# A helical minibinder for a cyanobacterial Rho-binding antiterminator

A glutamate stands out on a helix of the Rho-binding antiterminator from Cyanophyceae, with several aspartates nearby and a small patch of alanine, threonine and leucine alongside. This surface is the target of a 94-residue minibinder. All structures and outcomes here are computed rather than measured, and real binding may differ.

Target sequence: MDDYRLVDCGFHDQLEALSTLRQTCQITYRNVVKESVAEELVEVRTQIIDVYAANKADFLKLSDGTEIRLDRLLSVDGKPICFTQA

Starting binder: NEAEEEEEKREFELRQLRRLNFSVRFAKNAIRDPSLSAKEKAELVRILIEKGVRRVKAAGSPELRKKLKEFVRMMAKALAGDPEFVRFARRVLQ

Two binder helices face the site. On helix 1, E8 and R19 form salt bridges with target K56 and D58, respectively. Binder R15, R18, R19 and F22 lie against target L6, C9, H12 and D13, in that order, and F26 covers target A17, T20 and L21. On helix 2, L44, I47 and L48 gather around target T20. Binder K51 pairs with target E16 and D50, while R54 reaches D50 and R55 reaches E16.

Each trial starts from the working design, meaning the best so far, and is compared with it.

## The charged positions

Trial 1. What does E8W/R55N do, replacing a charged residue on each binder helix?

Prediction: The pair is computed to be strongly unfavorable and is dropped. W8 rests against target K56 but cannot reproduce the glutamate's salt bridge, and the short, neutral N55 loses hold of target E16. The binder shifts: R15 and R19 gain salt bridges to target D58 and E16, while K51 lets go of target D50 and the V51 backbone. Lost charge pairing is a plausible cause, though neither change can be blamed alone.

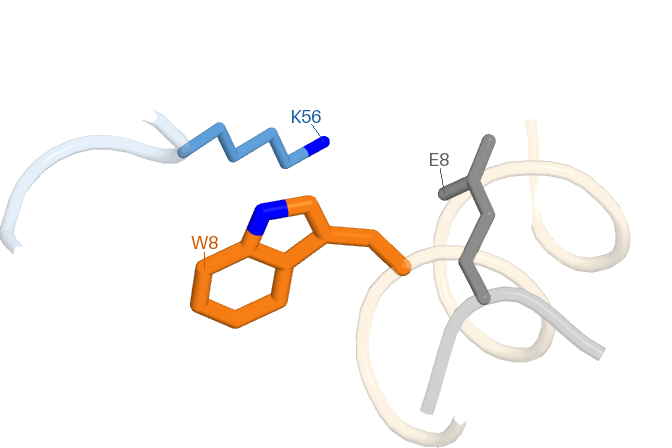
E8W beside target K56, with the old side chain in gray, the new one in orange and the target residue in blue. Here and below, any dashes link polar atoms that lie close in one sampled model; some don't hold up in repeat predictions, and the text doesn't count them.

Trial 2. How does K51Q, on helix 2, affect the design?

Prediction: It scores far below the working design, so lysine stays. K51 forms salt bridges with target E16 and D50 and donates a hydrogen bond to the backbone of target V51. With glutamine, the binder cannot be placed reliably. An amide can donate hydrogen bonds, but it lacks the positive charge that probably suits a spot between carboxylates.

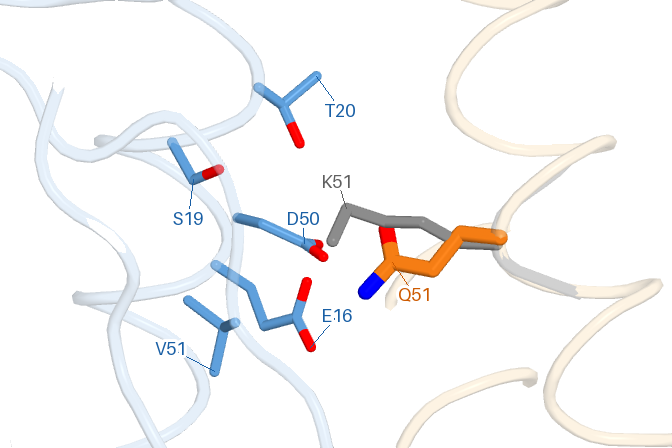
K51Q laid onto the earlier design's pose, with target E16, S19, T20, D50 and V51.

## In and around the nonpolar patch

Trial 3. What follows from A27S, which adds a hydroxyl on helix 1?

Prediction: The change is predicted to be beneficial, and S27 is carried forward. Although it is next to binder F26, position 27 makes no lasting contact with the target as either alanine or serine. The contacts do not explain the gain.

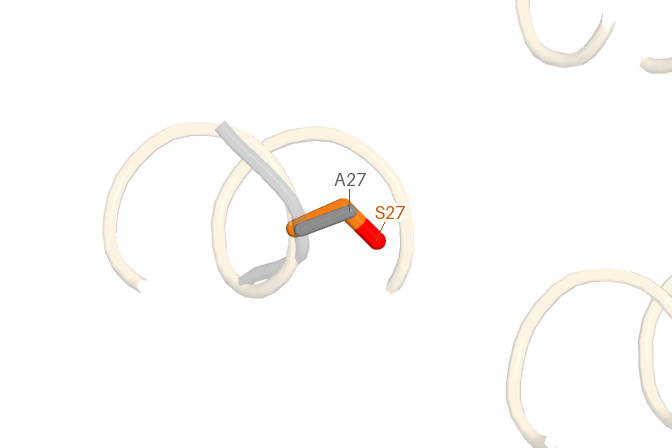
A27S, with no target residue near enough to be drawn.

Trial 4. Does L44I, an exchange of isomers on helix 2, make a difference?

Prediction: It is predicted to improve binding, and I44 joins S27 in the working design. Both side chains lie against target T20 and L21. Isoleucine branches closer to the backbone and may fit the threonine methyl and the leucine more snugly, but the unchanged partners leave the reason uncertain.

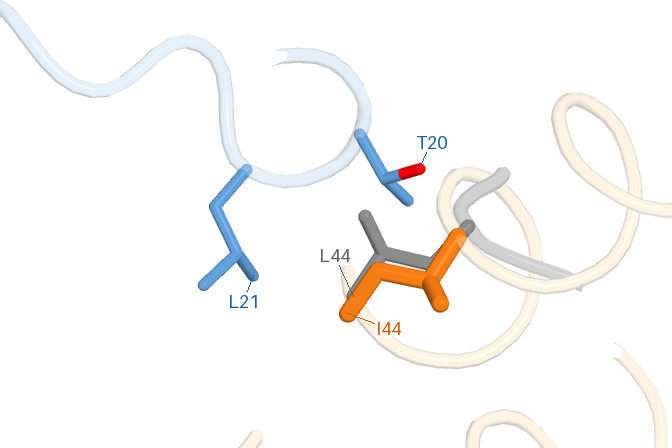
L44I beside target T20 and L21.

Trial 5. What about the same exchange one turn along, L48I?

Prediction: This is computed to be strongly unfavorable, and L48 remains. Either residue touches target T20, but the surroundings rearrange. Binder I44 loses T20, F12 leaves target A53, and F22 leaves target E16, all contacts that the working design makes. A new salt bridge from binder E43 to target R22 and a hydrogen bond from K51 to target S19 do not compensate. Branching near the backbone here may disturb how both helices sit.

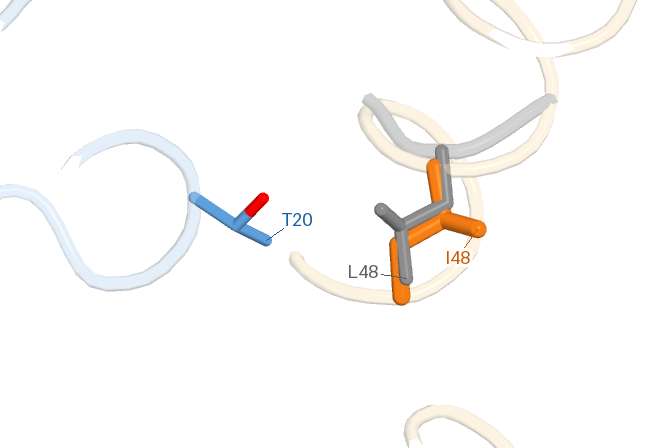
L48I beside target T20.

## The central glutamate, the adjoining patch and a binder loop

Trial 6. How does an aromatic ring on helix 2, R55F, fare?

Prediction: It is predicted to impair binding severely and is not kept. The arginine's salt bridge to target E16 gives way to a glancing contact. Binder K51 also loses its hydrogen bond to the target V51 backbone, and I44 comes off target T20, although R25 gains a salt bridge to target D13. A nonpolar ring offers little to a carboxylate, so position 55 seems to need its charge, which also fits the result of the pair containing R55N.

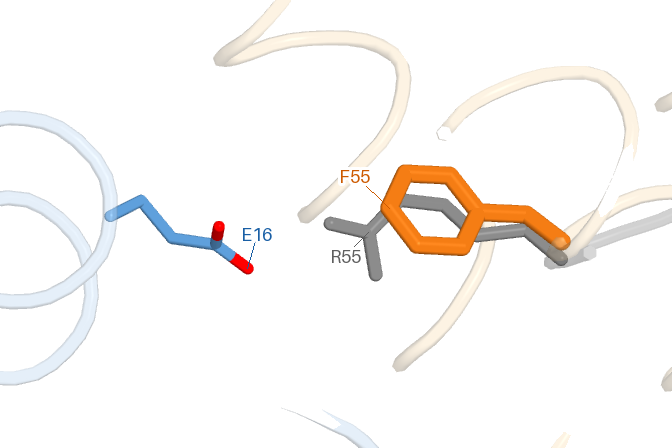
R55F beside target E16.

Trial 7. What is the effect of A80G, in a binder loop?

Prediction: The change is predicted to be neutral, and the working design keeps A80. Neither residue is in steady contact with the target, so removing the methyl group appears to cost the interface nothing.

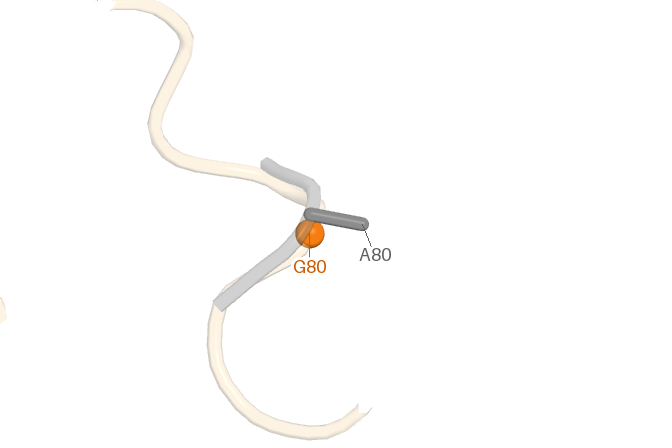
A80G, with no target residue close enough to show.

Trial 8. What happens when F26M replaces a ring on helix 1 with a flexible chain?

Prediction: It scores about level with the working design, which retains F26. Phenylalanine spans target A17, T20 and L21, whereas methionine keeps only A17, and binder I44 also loses touch with T20. A sizeable hydrophobic side chain seems sufficient here even when it covers less of the patch.

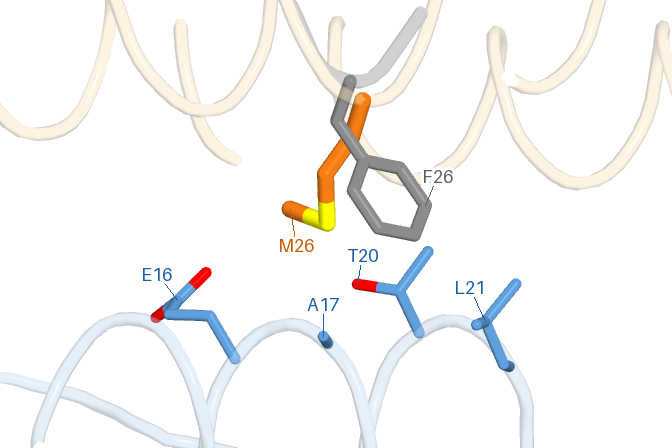
F26M with target E16, A17, T20 and L21.

Trial 9. Where does I44L/A58K, both on helix 2, rank?

Prediction: The variant is far inferior by the score and is set aside. L44 meets target T20 and L21, as isoleucine does, and K58 adds a hydrogen bond to the backbone of target A53 where alanine has no steady partner. Reversing trial 4 probably accounts for some of the loss, but A58K is not tested alone, and the contacts do not explain so large a drop.

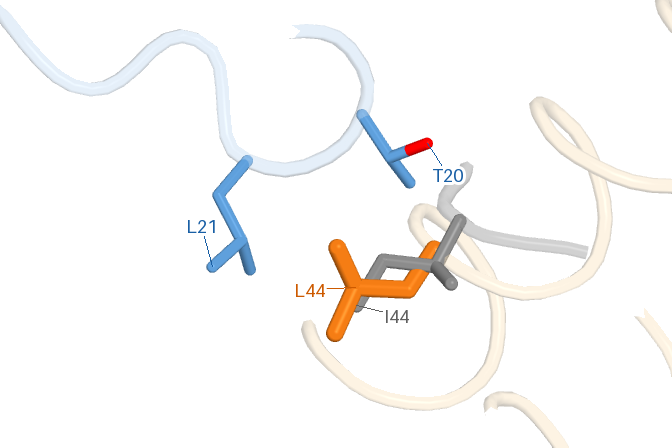
I44L beside target T20 and L21.

## Across the middle of the interface

Trial 10. How does histidine serve on helix 2, as K51H?

Prediction: It is predicted to be highly deleterious, and K51 stays. Histidine still lies against target E16 and forms a hydrogen bond with it, but the salt bridges to E16 and D50 disappear, along with the bond to the target V51 backbone. Shorter and mostly uncharged, it probably cannot link the target's helix and strand as lysine does.

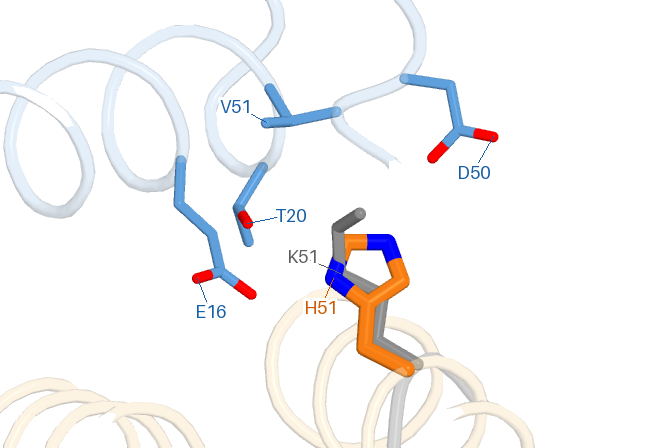
K51H with target E16, T20, D50 and V51.

Trial 11. What does F26G, on helix 1, do?

Prediction: It scores far below the working design and is discarded. Glycine has no side chain to put on target A17, T20 and L21, and no dependable binding arrangement emerges. Since methionine is tolerated, the likely need is for hydrophobic bulk, aromatic or otherwise. Glycine may also loosen the helix.

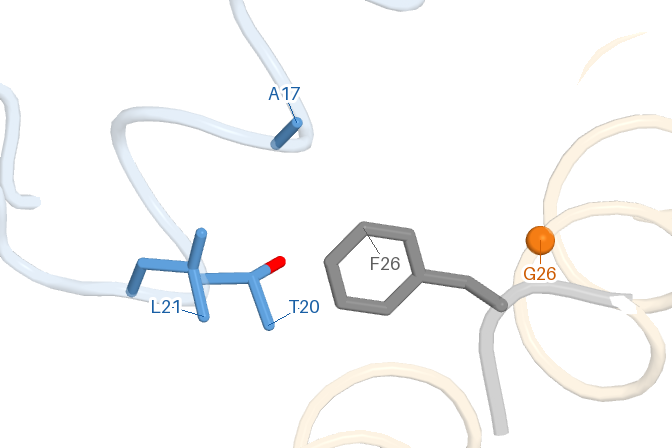
F26G with target A17, T20 and L21.

Trial 12. What results from R19N/R54F, which replaces an arginine on each helix?

Prediction: The combination is computed to be very unfavorable, so both arginines remain. In the working design, R19 leans on target H12 and pairs with D58, while R54 pairs with target D50. Neither replacement can form a salt bridge, which may be why the variant's position on the target is uncertain. This trial cannot divide the loss between them.

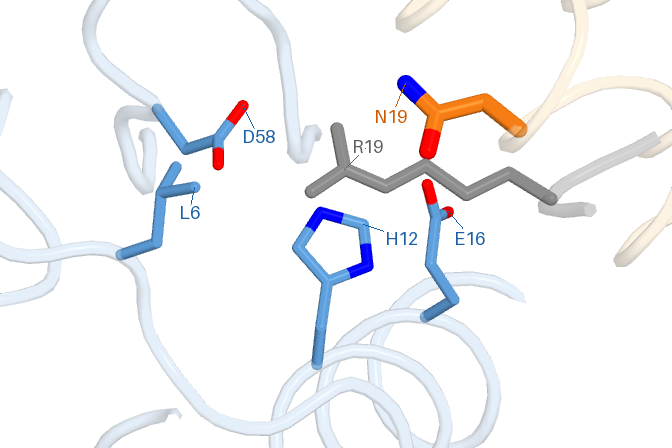
R19N with target L6, H12, E16 and D58.

Trial 13. How does K51Y compare with the working design?

Prediction: It is far inferior by the score and is not adopted. No trustworthy complex is obtained. Tyrosine has length and a hydroxyl, but it is bulky and neutral where lysine engages target E16, D50 and the V51 backbone. Together, glutamine, histidine and tyrosine suggest that hydrogen bonding is not enough here without a positive charge.

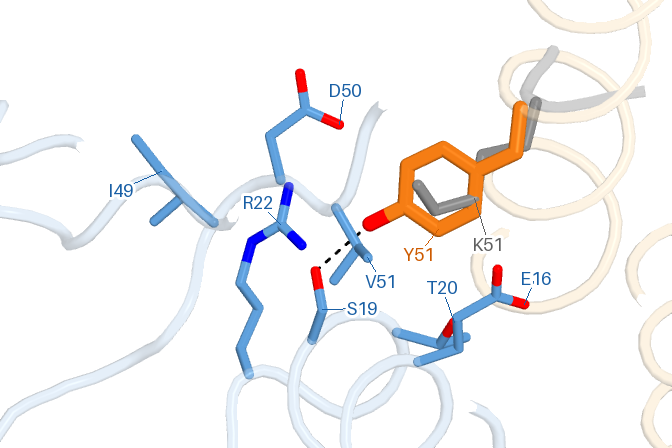
K51Y among target E16, S19, T20, R22, I49, D50 and V51.

## The face of helix 1

Trial 14. What is expected of R19F?

Prediction: It is predicted to impair binding greatly, and R19 is retained. The ring settles against target E16, giving up the arginine's contact with H12 and its salt bridge to D58. The binder moves, with R15 taking over target D58 and R25 pairing with target D13. Meanwhile K51 loses the target V51 backbone and R54 loses target D50. R19 therefore seems to help hold both helices in register.

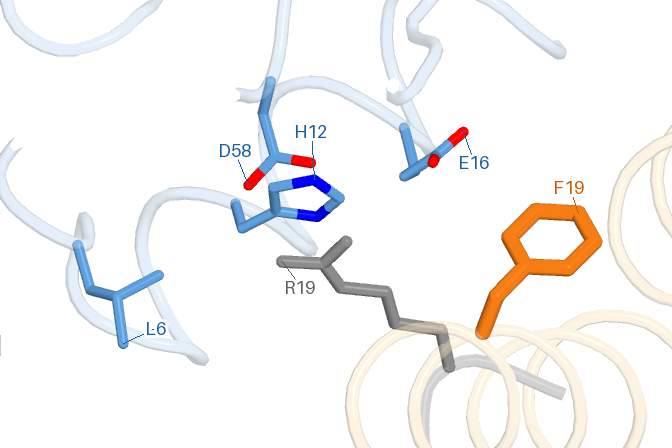
R19F with target L6, H12, E16 and D58.

Trial 15. What does a charge reversal, R15E, bring?

Prediction: The change is predicted to be strongly deleterious and is left behind. Arginine lies along target L6, whereas the shorter glutamate only grazes target C9. Besides losing that packing, it brings negative charge toward an acidic surface, where repulsion may add to the cost.

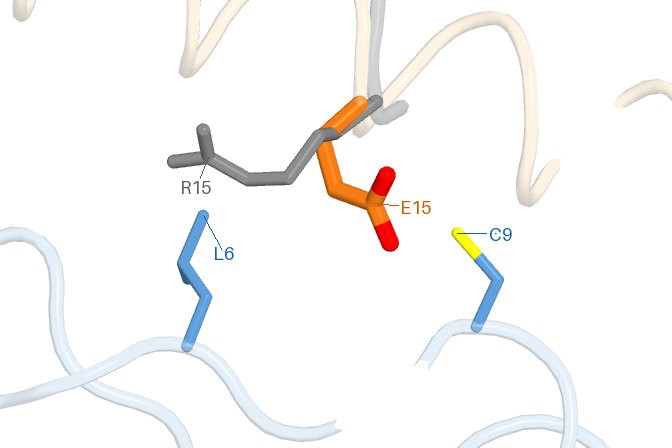
R15E beside target L6 and C9.

Trial 16. How does the design respond to R15G/F22M?

Prediction: The pair scores far below the working design, and neither change is kept. R15 normally rests on target L6, and F22 lies across target D13 and E16. With both replaced, the binder has no well-defined placement. Reduced packing and a more flexible helix are plausible causes, but the two changes cannot be separated here.

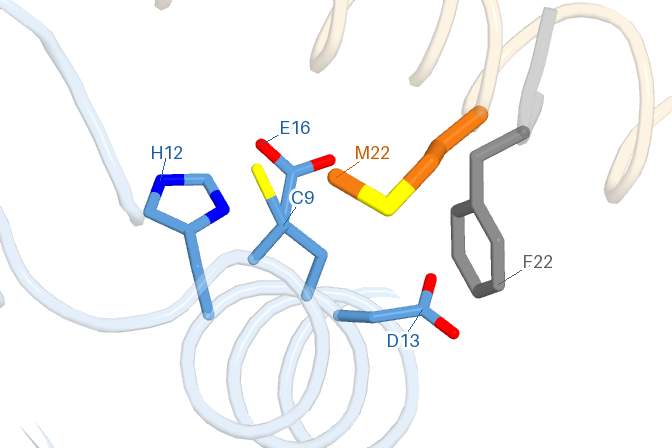
F22M with target C9, H12, D13 and E16.

## Helix 2 beside target T20 and D50

Trial 17. What happens with I47W/D82S, one change on helix 2 and one in a loop?

Prediction: The pair is computed to be favorable, and both changes enter the working design. W47 sits against target T20, as isoleucine does, while binder I44 loses its contact with target L21. Position 82 has no steady target partner before or after. The broad indole may cover T20 better, and removing an aspartate may help against an acidic target, but neither change earns the credit alone.

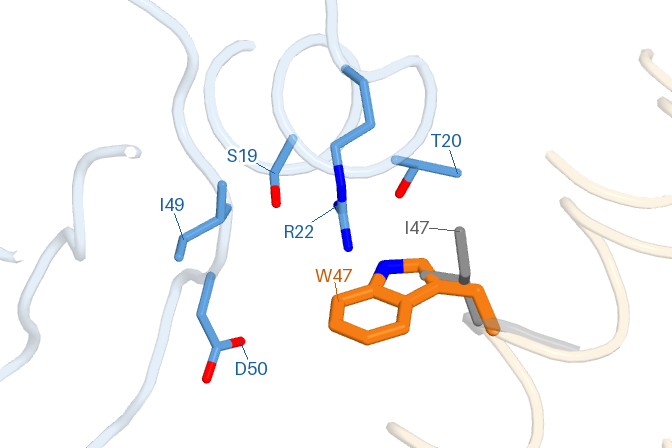
I47W with target S19, T20, R22, I49 and D50.

Trial 18. What if I44L/W47I restores two starting residues on helix 2?

Prediction: The variant scores below the working design, so I44 and W47 stay. L44 reaches target L21 as well as T20, but I47 only brushes T20, and binder F12 loses target A53. This fits a useful role for tryptophan without establishing it, because trial 4 already ranks leucine below isoleucine at position 44.

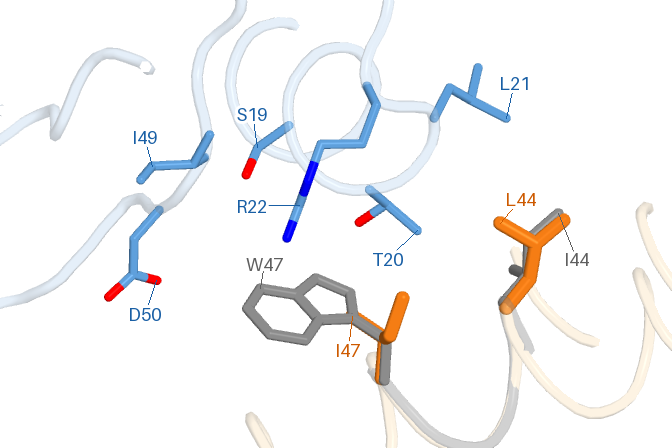
W47I and I44L with target S19, T20, L21, R22, I49 and D50.

Trial 19. How does R54Y, further along helix 2, turn out?

Prediction: It is predicted to be severely deleterious, and R54 remains. Tyrosine cannot replace the salt bridge to target D50, and the binder's placement becomes unreliable. The pair containing R54F behaves similarly, so both results are consistent with a need for positive charge here.

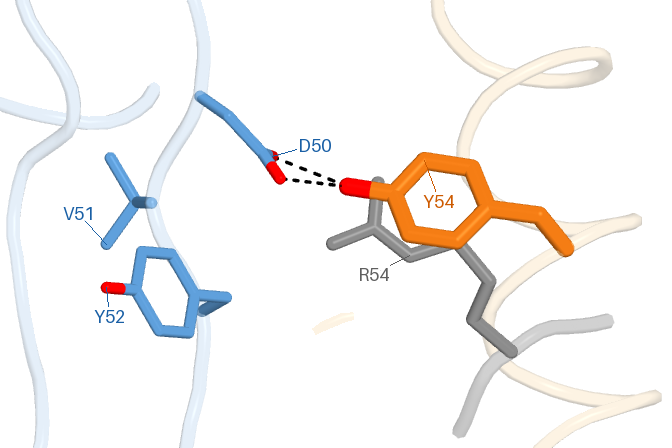
R54Y with target D50, V51 and Y52.

## The whole interface

The best design overall comes from trial 17. It carries A27S/L44I/I47W/D82S, scores far above the starting binder and has a confidently predicted interface.

Final binder: NEAEEEEEKREFELRQLRRLNFSVRFSKNAIRDPSLSAKEKAEIVRWLIEKGVRRVKAAGSPELRKKLKEFVRMMAKALAGSPEFVRFARRVLQ

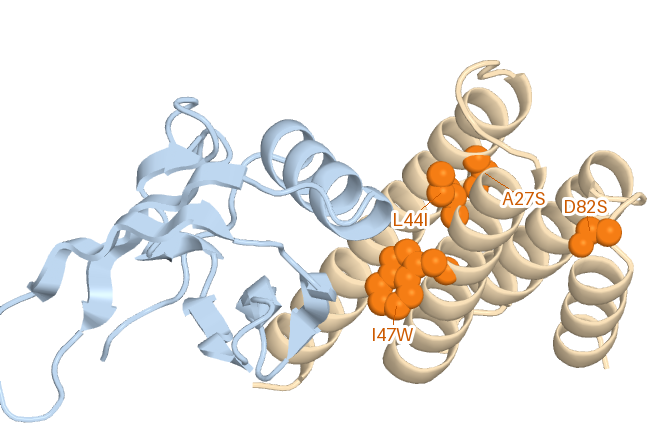
The final complex, with the target in pale blue, the binder in pale orange and the side chains of A27S/L44I/I47W/D82S as orange spheres.

The predictions favor a binder that meets this target's acids with long, positively charged side chains. Binder K51 links target E16, D50 and the V51 backbone, flanked by R54 on D50 and R55 on E16. On helix 1, R19 pairs with target D58 and R15 lies along target L6. Binder E8 pairs with target K56, R18 with target D13, and F12 and F22 add packing, although none of these is tested alone.

Around target A17, T20 and L21, the predictions favor hydrophobic side chains of particular shapes: phenylalanine or methionine at binder position 26, isoleucine at 44 and leucine at 48. Tryptophan at 47 is favored in company with S82, and serine at 27 is favored for reasons the contacts do not reveal.

They weigh against neutral replacements for K51, aromatic rings in place of the salt-bridging arginines at 19, 54 and 55, an acid at 15, glycine at 26 and isoleucine at 48. Even an exchange of isomers needs judging at its own position, since it is computed to help at one turn of the helix and harm at the next.